# Swapping side chains on a minibinder for KdsC

Our target is KdsC, the 3-deoxy-D-manno-octulosonate 8-phosphate phosphatase from Acidobacteriota.

Here is its sequence: MSRAVSIETKAAGIKLVLFDVDGVLTDGRVLVHSDGTESKHFSIRDGIAMVWAQRAGIRVGLLSARNSPTTLYRAQQLGVGLVHQGVSSKLATYRQILAELSLNDASVAYMGDDIVDLAVLARAGLSAAPADAVPEVRSRVDWVSRSPAGAGAARELLETILRAQALWDKVIAGYLNEPGALEPTAPMP

And here is our starting minibinder: SKEEFRKLAEARFKTVYQFKKEGNPQFAKQLKQSKEFFYREAKQYGVTKEEADKMLEEFEKKLG

This is the structural model for those sequences.
Amino acid sequence: MSRAVSIETKAAGIKLVLFDVDGVLTDGRVLVHSDGTESKHFSIRDGIAMVWAQRAGIRVGLLSARNSPTTLYRAQQLGVGLVHQGVSSKLATYRQILAELSLNDASVAYMGDDIVDLAVLARAGLSAAPADAVPEVRSRVDWVSRSPAGAGAARELLETILRAQALWDKVIAGYLNEPGALEPTAPMP
Amino acid sequence: SKEEFRKLAEARFKTVYQFKKEGNPQFAKQLKQSKEFFYREAKQYGVTKEEADKMLEEFEKKLG
């Protein structure tokens, strides 16, 4: 029998973390208003972890089938410049992103929650799902968070990656030794 | 690189101009906010204001 490569080993090689949005960074619910606008709830804890990862040199991006003004604005708040929305094929766009950044699958982590994510999850070097992802996703990914979507799942993945790369203690030390060690290049979450 | 900056920005503006095509009432607000973010990022990538202005003009022509 073969033994899978450990999560720690996979996480150590990650240069890019891509997130689906709805059902990953949110709980999958959308508040739809009568004027056609939408509201979403994003986790502050997920948001700050994305900022930490970027400051530590790990790229963060969003890949969504929906085209949402709210998502675009949230990405900008977090300094996330890699945003692809309204995509007809997540796999095609994933491959486009990798080509543009000169990355291979092994250096990419992807977190998704539903059937539309399966093709990308099958290729990503570290595939991840939140605790409340659909069963078909949870059973096929390398790693499932303990936290649900929109309530810490993304942060857990980012912490796992930062720990595996020996970057987590540096994040902690930056706060213990006063602000400024992690000078923001974008608004705080 | 400046080329990477351009590609990332173009993908975001594709989203913004899609709001216009969809008749989304937030298009103008999103365009303004995305331009502000774009210029902030441009400084980090060493893109001059003149280069950035030209890129925005090209995005509007291509995507608008």
């Amino acid at each position: 029998m073969s033994r899978a490569v450990s999560i720690e080993t996979k996480a150590a090689g990650i240069k890019l973390v891509l997130f689906d949005v709805d059902g990953v960074l949110t709980d999958g619910r959308v508040l739809v208003h009568s004027d056609g606008t939408e509201s979403k709830h994003f986790s502050i804890r997920d948001g700050i972890a994305m900022v930490w990862a970027q400051r530590a040199g790990i790229r963060v991006g969003l890949l969504s089938a929906r085209n949402s003004p709210t998502t675009l604005y949230r990405a900008q708040q977090l300094g996330v410049g890699l945003v692809h929305q309204g995509v007809s094929s997540k796999l095609a766009t994933y491959r486009q992103i990798l080509a543009e950044l000169s990355l291979n699958d092994a250096s990419v982590a992807y977190m998704g929650d539903d059937i539309v994510d399966l093709a990308v999850l099958a290729r990503a070097g570290l595939s991840a799902a939140p605790a409340d992802a659909v069963p078909e996703v949870r059973s096929r990914v390398d790693w499932v968070s303990r936290s649900p979507a929109g309530a810490g799942a993304a942060r857990e993945l980012l912490e796992t990656i930062l720990r595996a790369q020996a970057l987590w203690d540096k994040v902690i030390a930056g706060y213990l030794n006063e602000p400024g060690a992690l000078e923001p290049t974008a608004p705080m979450p | 690189s400046k080329e990477e900056f351009r590609k990332l920005a173009e993908a975001r503006f594709k989203t913004v101009y899609q709001f216009k095509k969809e008749g989304n009432p937030q298009f103008a607000k999103q365009l303004k906010q995305s331009k502000e973010f774009f210029y902030r990022e441009a400084k980090q990538y060493g893109v001059t204001k003149e280069e950035a202005d030209k890129m925005l003009e090209e995005f509007e022509k291509k995507l608008g």

Every structure and binding outcome we discuss is a computer prediction, not a measurement.

## Candidate 1

The starting binder is our reference, and we swap Ala11 to Asp and Arg40 to Ile. Ala11, in helix 1, rests against target His84; Arg40, in helix 2, just grazes target Gln76.

The prediction is a far worse binder, with no reliable placement on the target. Perhaps alanine's snug site cannot accommodate a charged group.

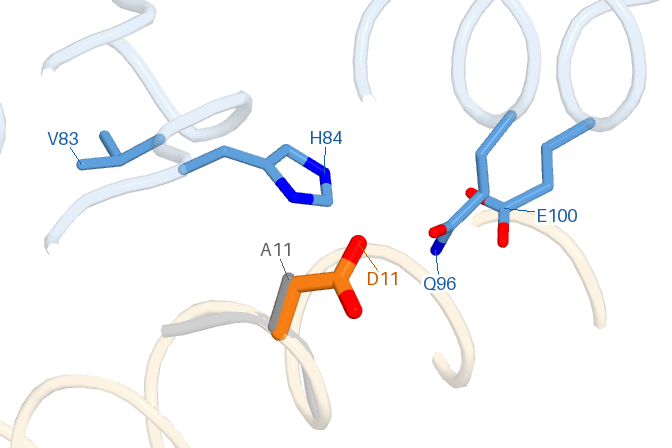
Ala11 to Asp is overlaid on the reference pose near target His84, with the old side chain gray, the new one orange and target residues blue. Dashes in these pictures mark polar contacts in a single prediction; a bond that most other predictions lack is treated as absent in the text.

## Candidate 2

Next come Glu4 to Gln and Phe19 to Ser, both in helix 1. Glu4 forms a salt bridge with target Arg59 and touches Leu101; Phe19 covers target Asn67, Ser68, Pro69 and Leu72.

For this variant, predicted binding deteriorates sharply, and no clear pose emerges. Losing either the charge pair or the broad aromatic surface could explain that.

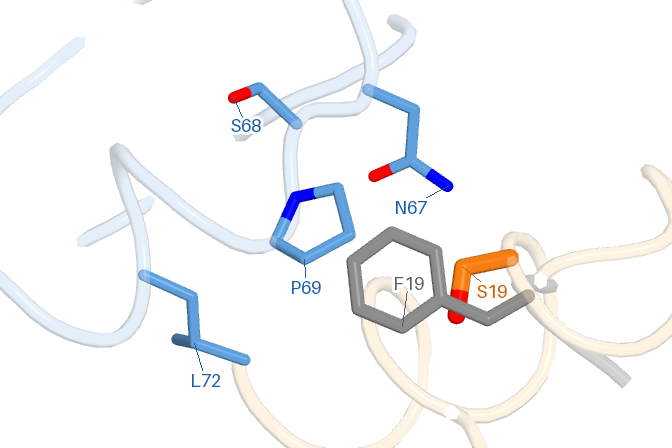
Phe19 to Ser is overlaid on the reference pose beside target Asn67, Ser68, Pro69 and Leu72.

## Candidate 3

Now consider Arg12 to Tyr and Thr15 to Leu, midway along helix 1. Arg12 lies against target Leu72, Gly81 and Val83, hydrogen bonding to the Gly81 backbone. Thr15 touches target Gln85 and makes a backbone hydrogen bond to Asn67.

Per the model, these swaps severely impair recognition, leaving the pose uncertain. Bulky, greasier replacements may suit these partly polar sites poorly.

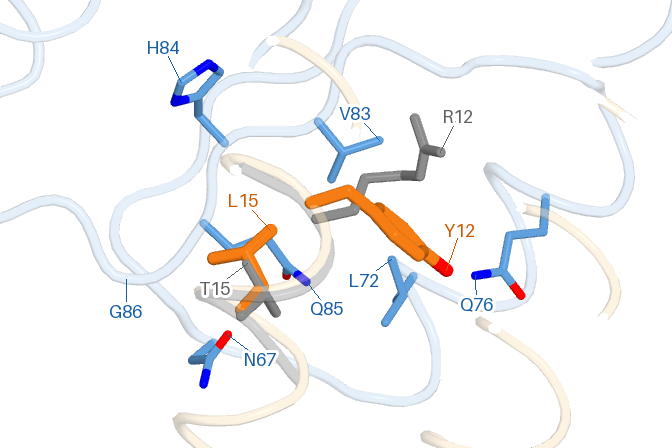
Arg12 to Tyr and Thr15 to Leu are overlaid on the reference pose near target Asn67, Leu72, Val83 and Gln85.

## Candidate 4

Here we swap Phe19 to Ile and Phe37 to Tyr. Phe19 covers the patch around target Pro69, while Phe37, in helix 2, lies on target Gln76, Gly79 and Gly81.

The expected consequence is greatly weakened binding, without a dependable pose. Branched isoleucine may be a poor substitute for a flat ring, and tyrosine's hydroxyl may crowd the glycines.

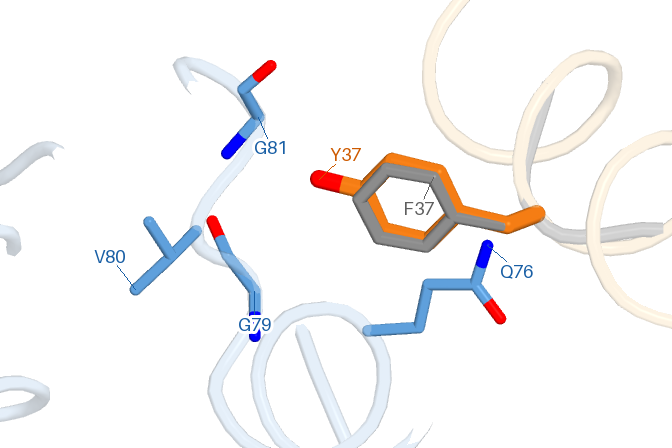
Phe37 to Tyr is overlaid on the reference pose against target Gln76, Gly79 and Gly81.

## Candidate 5

What about Thr15 to Asn with Phe37 to Tyr? The threonine meets target Asn67 and Gln85; the ring meets target Gln76 and the two glycines.

For this binder, the pair is predicted to hinder binding badly. We have no trustworthy pose, and although Tyr37 recurs, asparagine could also fit poorly at position 15.

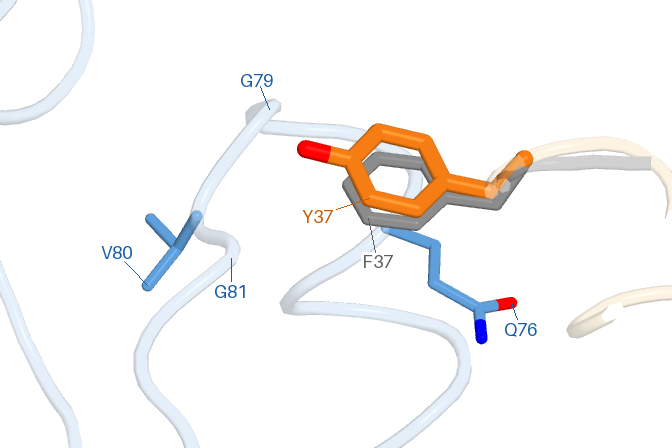
Phe37 to Tyr is superimposed on the reference pose near target Gln76 and Gly79 through Gly81.

## Candidate 6

This time Gln33 to Lys accompanies Phe37 to Tyr. Gln33, in helix 2, leans on target Tyr73, one turn from Phe37 and its glycine patch.

The modelled hold on the target is much looser. Lys33 still touches Tyr73, but Tyr37 keeps only Gln76, and binder Arg12 loses its packing against target Leu72, Gly81 and Val83. The added hydroxyl plausibly disrupts this neighborhood, though we never see that swap alone.

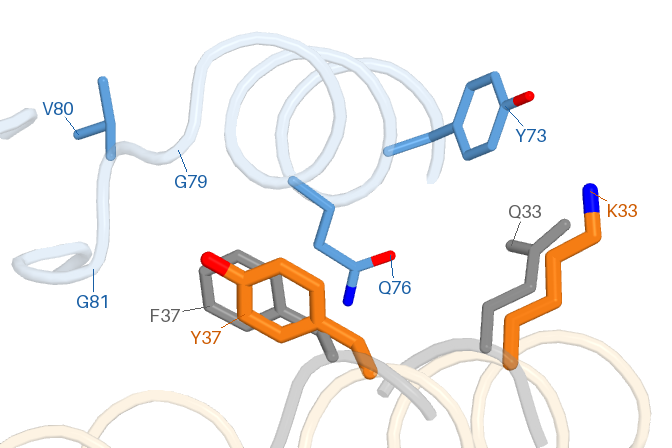
Phe37 to Tyr and Gln33 to Lys appear with target Tyr73, Gln76, Gly79 and Gly81.

## Candidate 7

Back in helix 1, we swap Gln18 to Glu and Phe19 to Tyr. Both original residues touch target Asn67, and Phe19 extends across to Leu72.

Our computed verdict is a much poorer binder, with no settled pose. Burying either a new charge or a hydroxyl may cost favorable interactions with water.

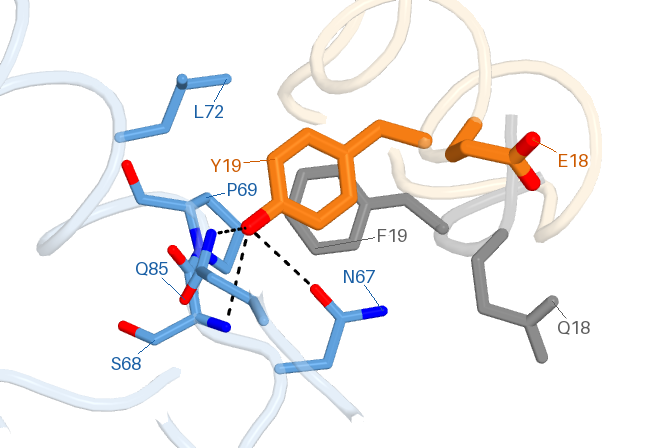
Phe19 to Tyr and Gln18 to Glu appear with target Asn67, Pro69, Leu72 and Gln85.

## Candidate 8

Take Ala11 to Leu and Glu41 to Ile. Ala11 sits against target His84, while Glu41, in helix 2, only brushes target Gly81.

Binding probably deteriorates steeply, and the model cannot place the binder reliably. With both aspartate and leucine appearing in poor candidates, position 11 may simply have little room.

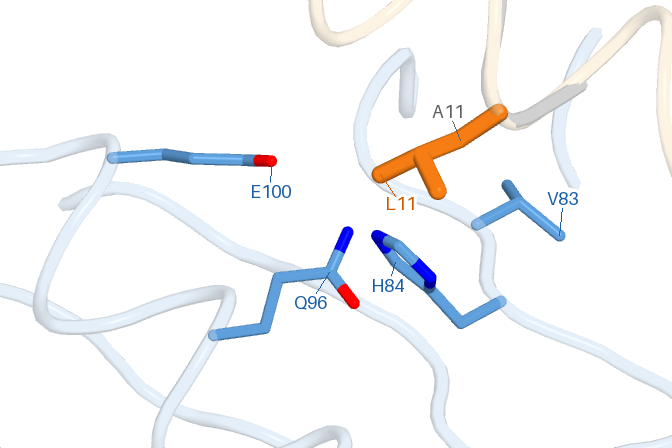
Ala11 to Leu is overlaid on the reference pose near target Val83 and His84.

## Candidate 9

Now we have Glu4 to Lys and Arg12 to Phe. Glu4 pairs with target Arg59, and Arg12 bonds to the target backbone at Gly81.

According to the model, recognition suffers heavily, and the pose is unresolved. Lysine would put like charges together, and phenylalanine's ring cannot supply the hydrogen bond; either might be responsible.

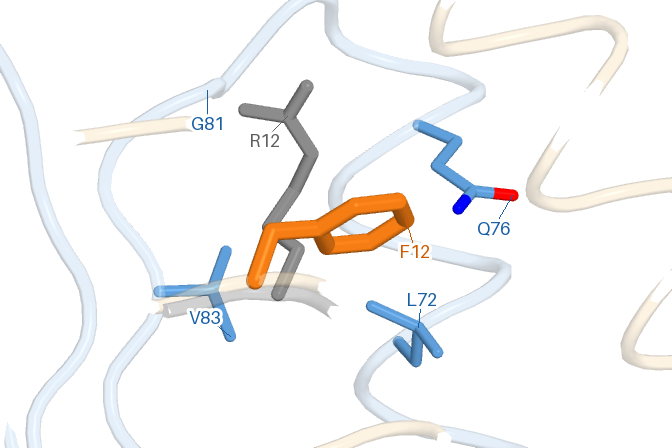
Arg12 to Phe is overlaid on the reference pose among target Leu72, Gln76, Gly81 and Val83.

## Candidate 10

We follow with Arg12 to Met and Glu41 to Ser. Arg12 both packs and hydrogen bonds at target Gly81, which Glu41 scarcely reaches.

The predicted result is much weaker binding, with no convincing pose. Methionine is long and flexible like arginine, so a polar tip may matter here, though Ser41 could contribute.

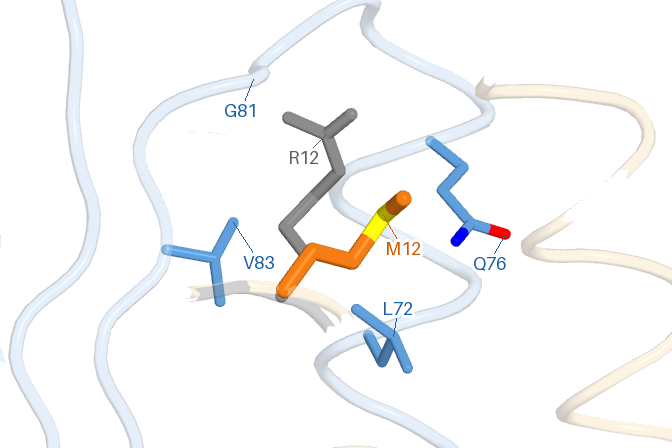
Arg12 to Met is superimposed on the reference pose among target Leu72, Gln76, Gly81 and Val83.

## Candidate 11

Consider Leu8 to Glu and Gln30 to Arg. From helix 1, Leu8 contacts target Leu82; from helix 2, Gln30 contacts target Pro69.

These swaps are expected to hinder binding greatly. There is no firm pose to inspect, but both would bring charges against nonpolar side chains, a likely penalty.

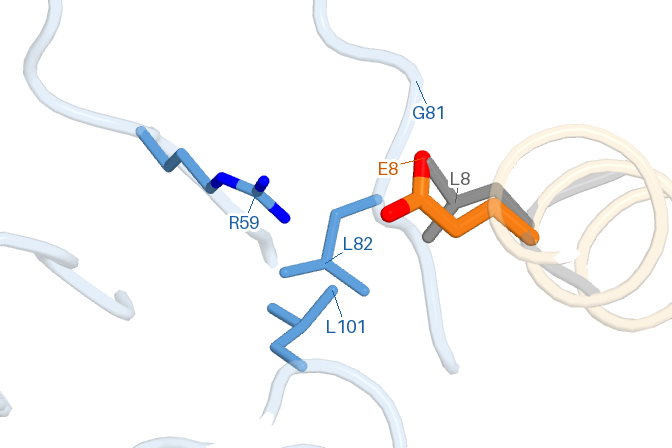
Leu8 to Glu is overlaid on the reference pose near target Arg59, Leu82 and Leu101.

## Candidate 12

Here are Gln30 to Met and Ala52 to Val. Gln30 rests on target Pro69, whereas Ala52, in helix 3, has no consistent target contact.

The computed grip is far looser, and no reliable pose is found. The contacts don't explain this; valine might disturb the binder's own fold.

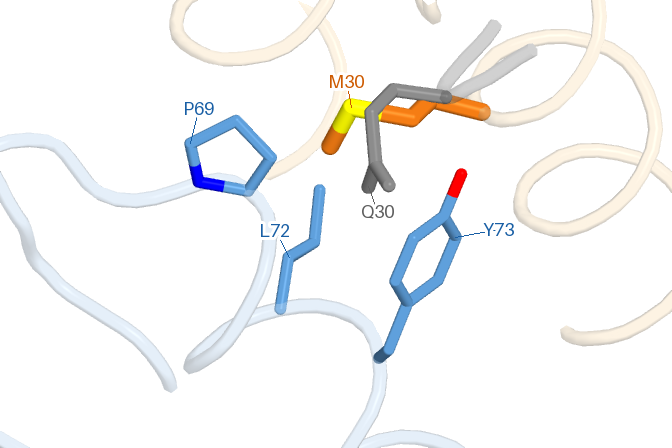
Gln30 to Met appears with target Pro69, Leu72 and Tyr73.

## Candidate 13

We turn to Glu4 to Ala and Glu41 to Lys. Glu4 engages target Arg59 and Leu101; Glu41 skims target Gly81.

This is probably a far worse binder, and its placement is uncertain. All three replacements for Glu4 remove its negative charge, suggesting the salt bridge matters, although each comes with another swap.

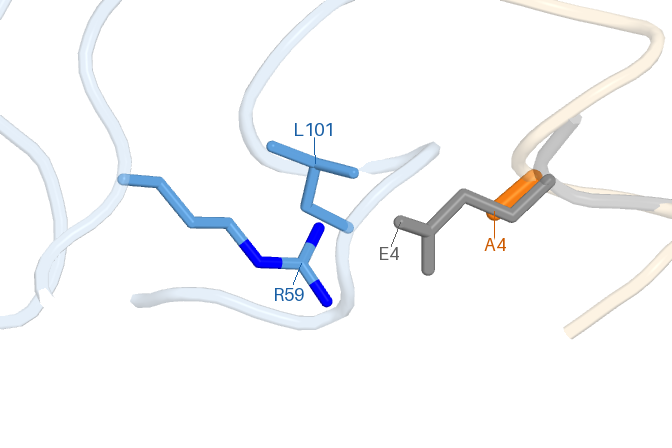
Glu4 to Ala is overlaid on the reference pose beside target Arg59 and Leu101.

## Candidate 14

Now take Arg12 to Gln with Gln30 to Met. Arg12 contacts target Leu72, Gly81 and Val83, and Gln30 contacts target Pro69.

For this variant, predicted binding improves, and it becomes the reference. Gln12 keeps the Leu72 and Val83 packing and the Gly81 hydrogen bond, adding bonds to target Gln76 and the Val80 backbone. Met30 spreads across target Pro69, Leu72 and Tyr73.

An amide both donates and accepts hydrogen bonds, which may suit position 12, while methionine offers nonpolar surface. Met30 also appears in candidate 12, so its companion swap evidently matters.

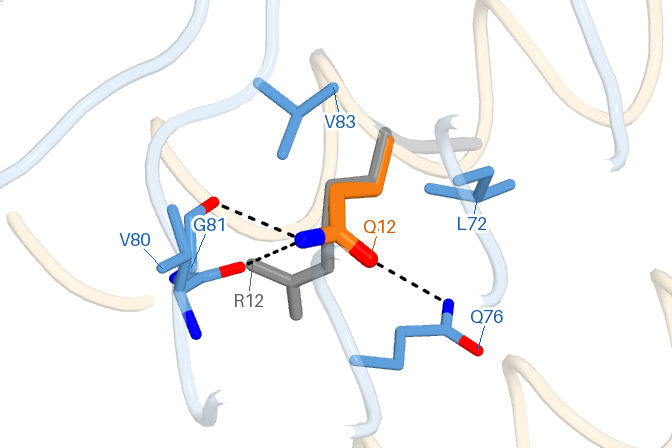
Arg12 to Gln appears with target Leu72, Gln76, Val80, Gly81 and Val83.

## Candidate 15

From that reference, we swap Lys7 to Phe and Gln33 to Ile. Lys7, in helix 1, touches target Glu100; Gln33 touches target Tyr73.

Per the model, recognition is enhanced, and we carry both swaps forward. Phe7 reaches target His84, Gln96, Ile97 and Glu100, Ile33 stays on Tyr73, and binder Leu8 picks up target Gly81. Broader nonpolar packing is a plausible reason, though we cannot divide the credit.

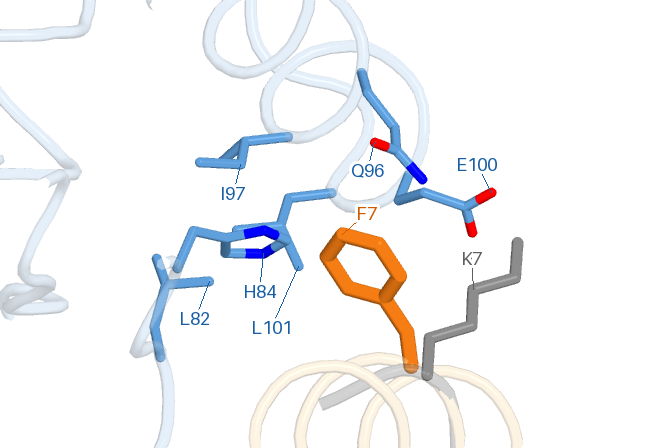
Lys7 to Phe appears with target His84, Gln96, Ile97 and Glu100.

## Candidate 16

Next are Glu3 to Ser and Thr15 to Ser, both in helix 1. Glu3 makes no lasting target contact, and in this reference Thr15 only rests against target Gln85.

The predicted consequence is stronger binding, giving us a new reference. Ser15 hydrogen bonds to target Asn67 and Gln85, with a backbone bond to Asn67 as well; Ser3 merely grazes target Glu100. Shedding threonine's methyl may let the hydroxyl orient better, though Ser3 could also contribute.

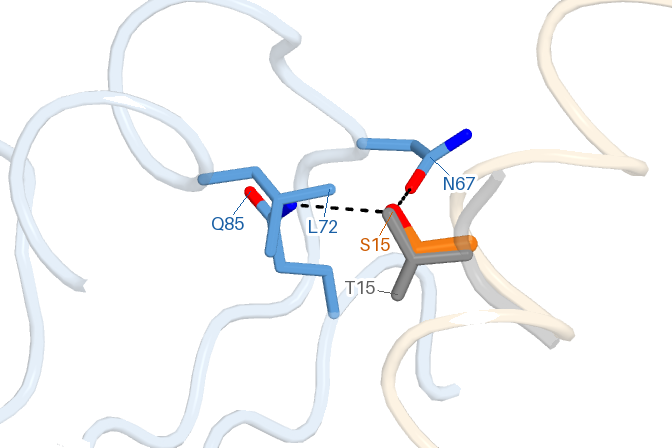
Thr15 to Ser appears with target Asn67, Leu72 and Gln85.

## Candidate 17

In helix 2, we swap Ser34 to Thr and Arg40 to Tyr. Ser34 hydrogen bonds to target Gln76, which Arg40 only brushes.

The pair is predicted to be roughly binding-neutral, so the reference stays. Thr34 keeps the bond and Tyr40 finds no regular partner, while binder Gln12 loses its bond to target Val80 and its packing against Val83. Retaining a hydroxyl at position 34 may explain the tolerance.

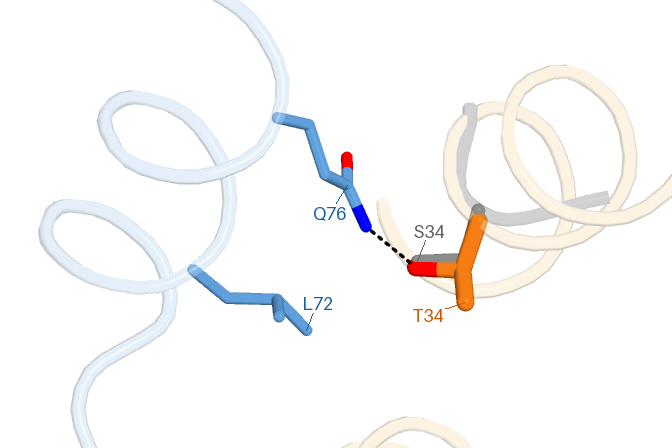
Ser34 to Thr appears with target Leu72 and Gln76.

## What this target wants

Candidate 16 is our best design, predicted to bind far better than the start. It carries Glu3 to Ser, Lys7 to Phe, Arg12 to Gln, Thr15 to Ser, Gln30 to Met and Gln33 to Ile.

Here is its sequence: SKSEFRFLAEAQFKSVYQFKKEGNPQFAKMLKISKEFFYREAKQYGVTKEEADKMLEEFEKKLG

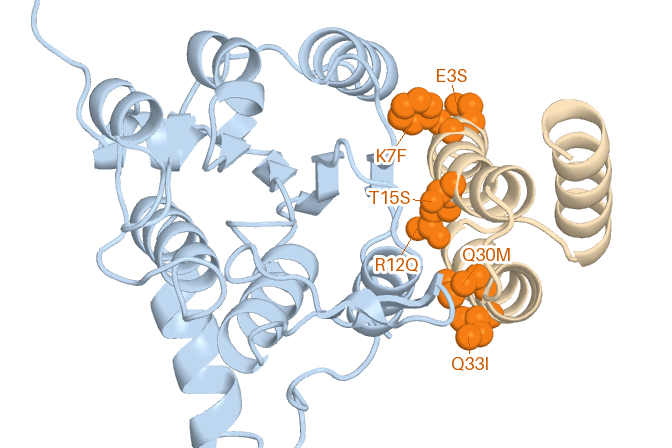
The final complex shows the target in pale blue and the binder in pale orange, with side chains changed from the start as orange spheres.

Because our swaps come in pairs, preferences at single positions remain inferences. For packing, the predictions favor aromatic rings at binder positions 7, 19 and 37, facing target Ile97, Pro69 and the glycine patch respectively. They also favor nonpolar side chains at 8, 30 and 33, against target Leu82, Leu72 and Tyr73, and a small alanine at 11.

For polar contacts, they favor an acid at binder position 4 opposite target Arg59, an amide at 12 reaching the target backbone, and small hydroxyls at 15 and 34 for target Asn67, Gln85 and Gln76.

On the binder, they argue against removing Glu4's charge, putting charges at 8 or 30, enlarging 11 or 15, placing aromatic or greasy residues at 12, and replacing Phe19 or Phe37, even with tyrosine.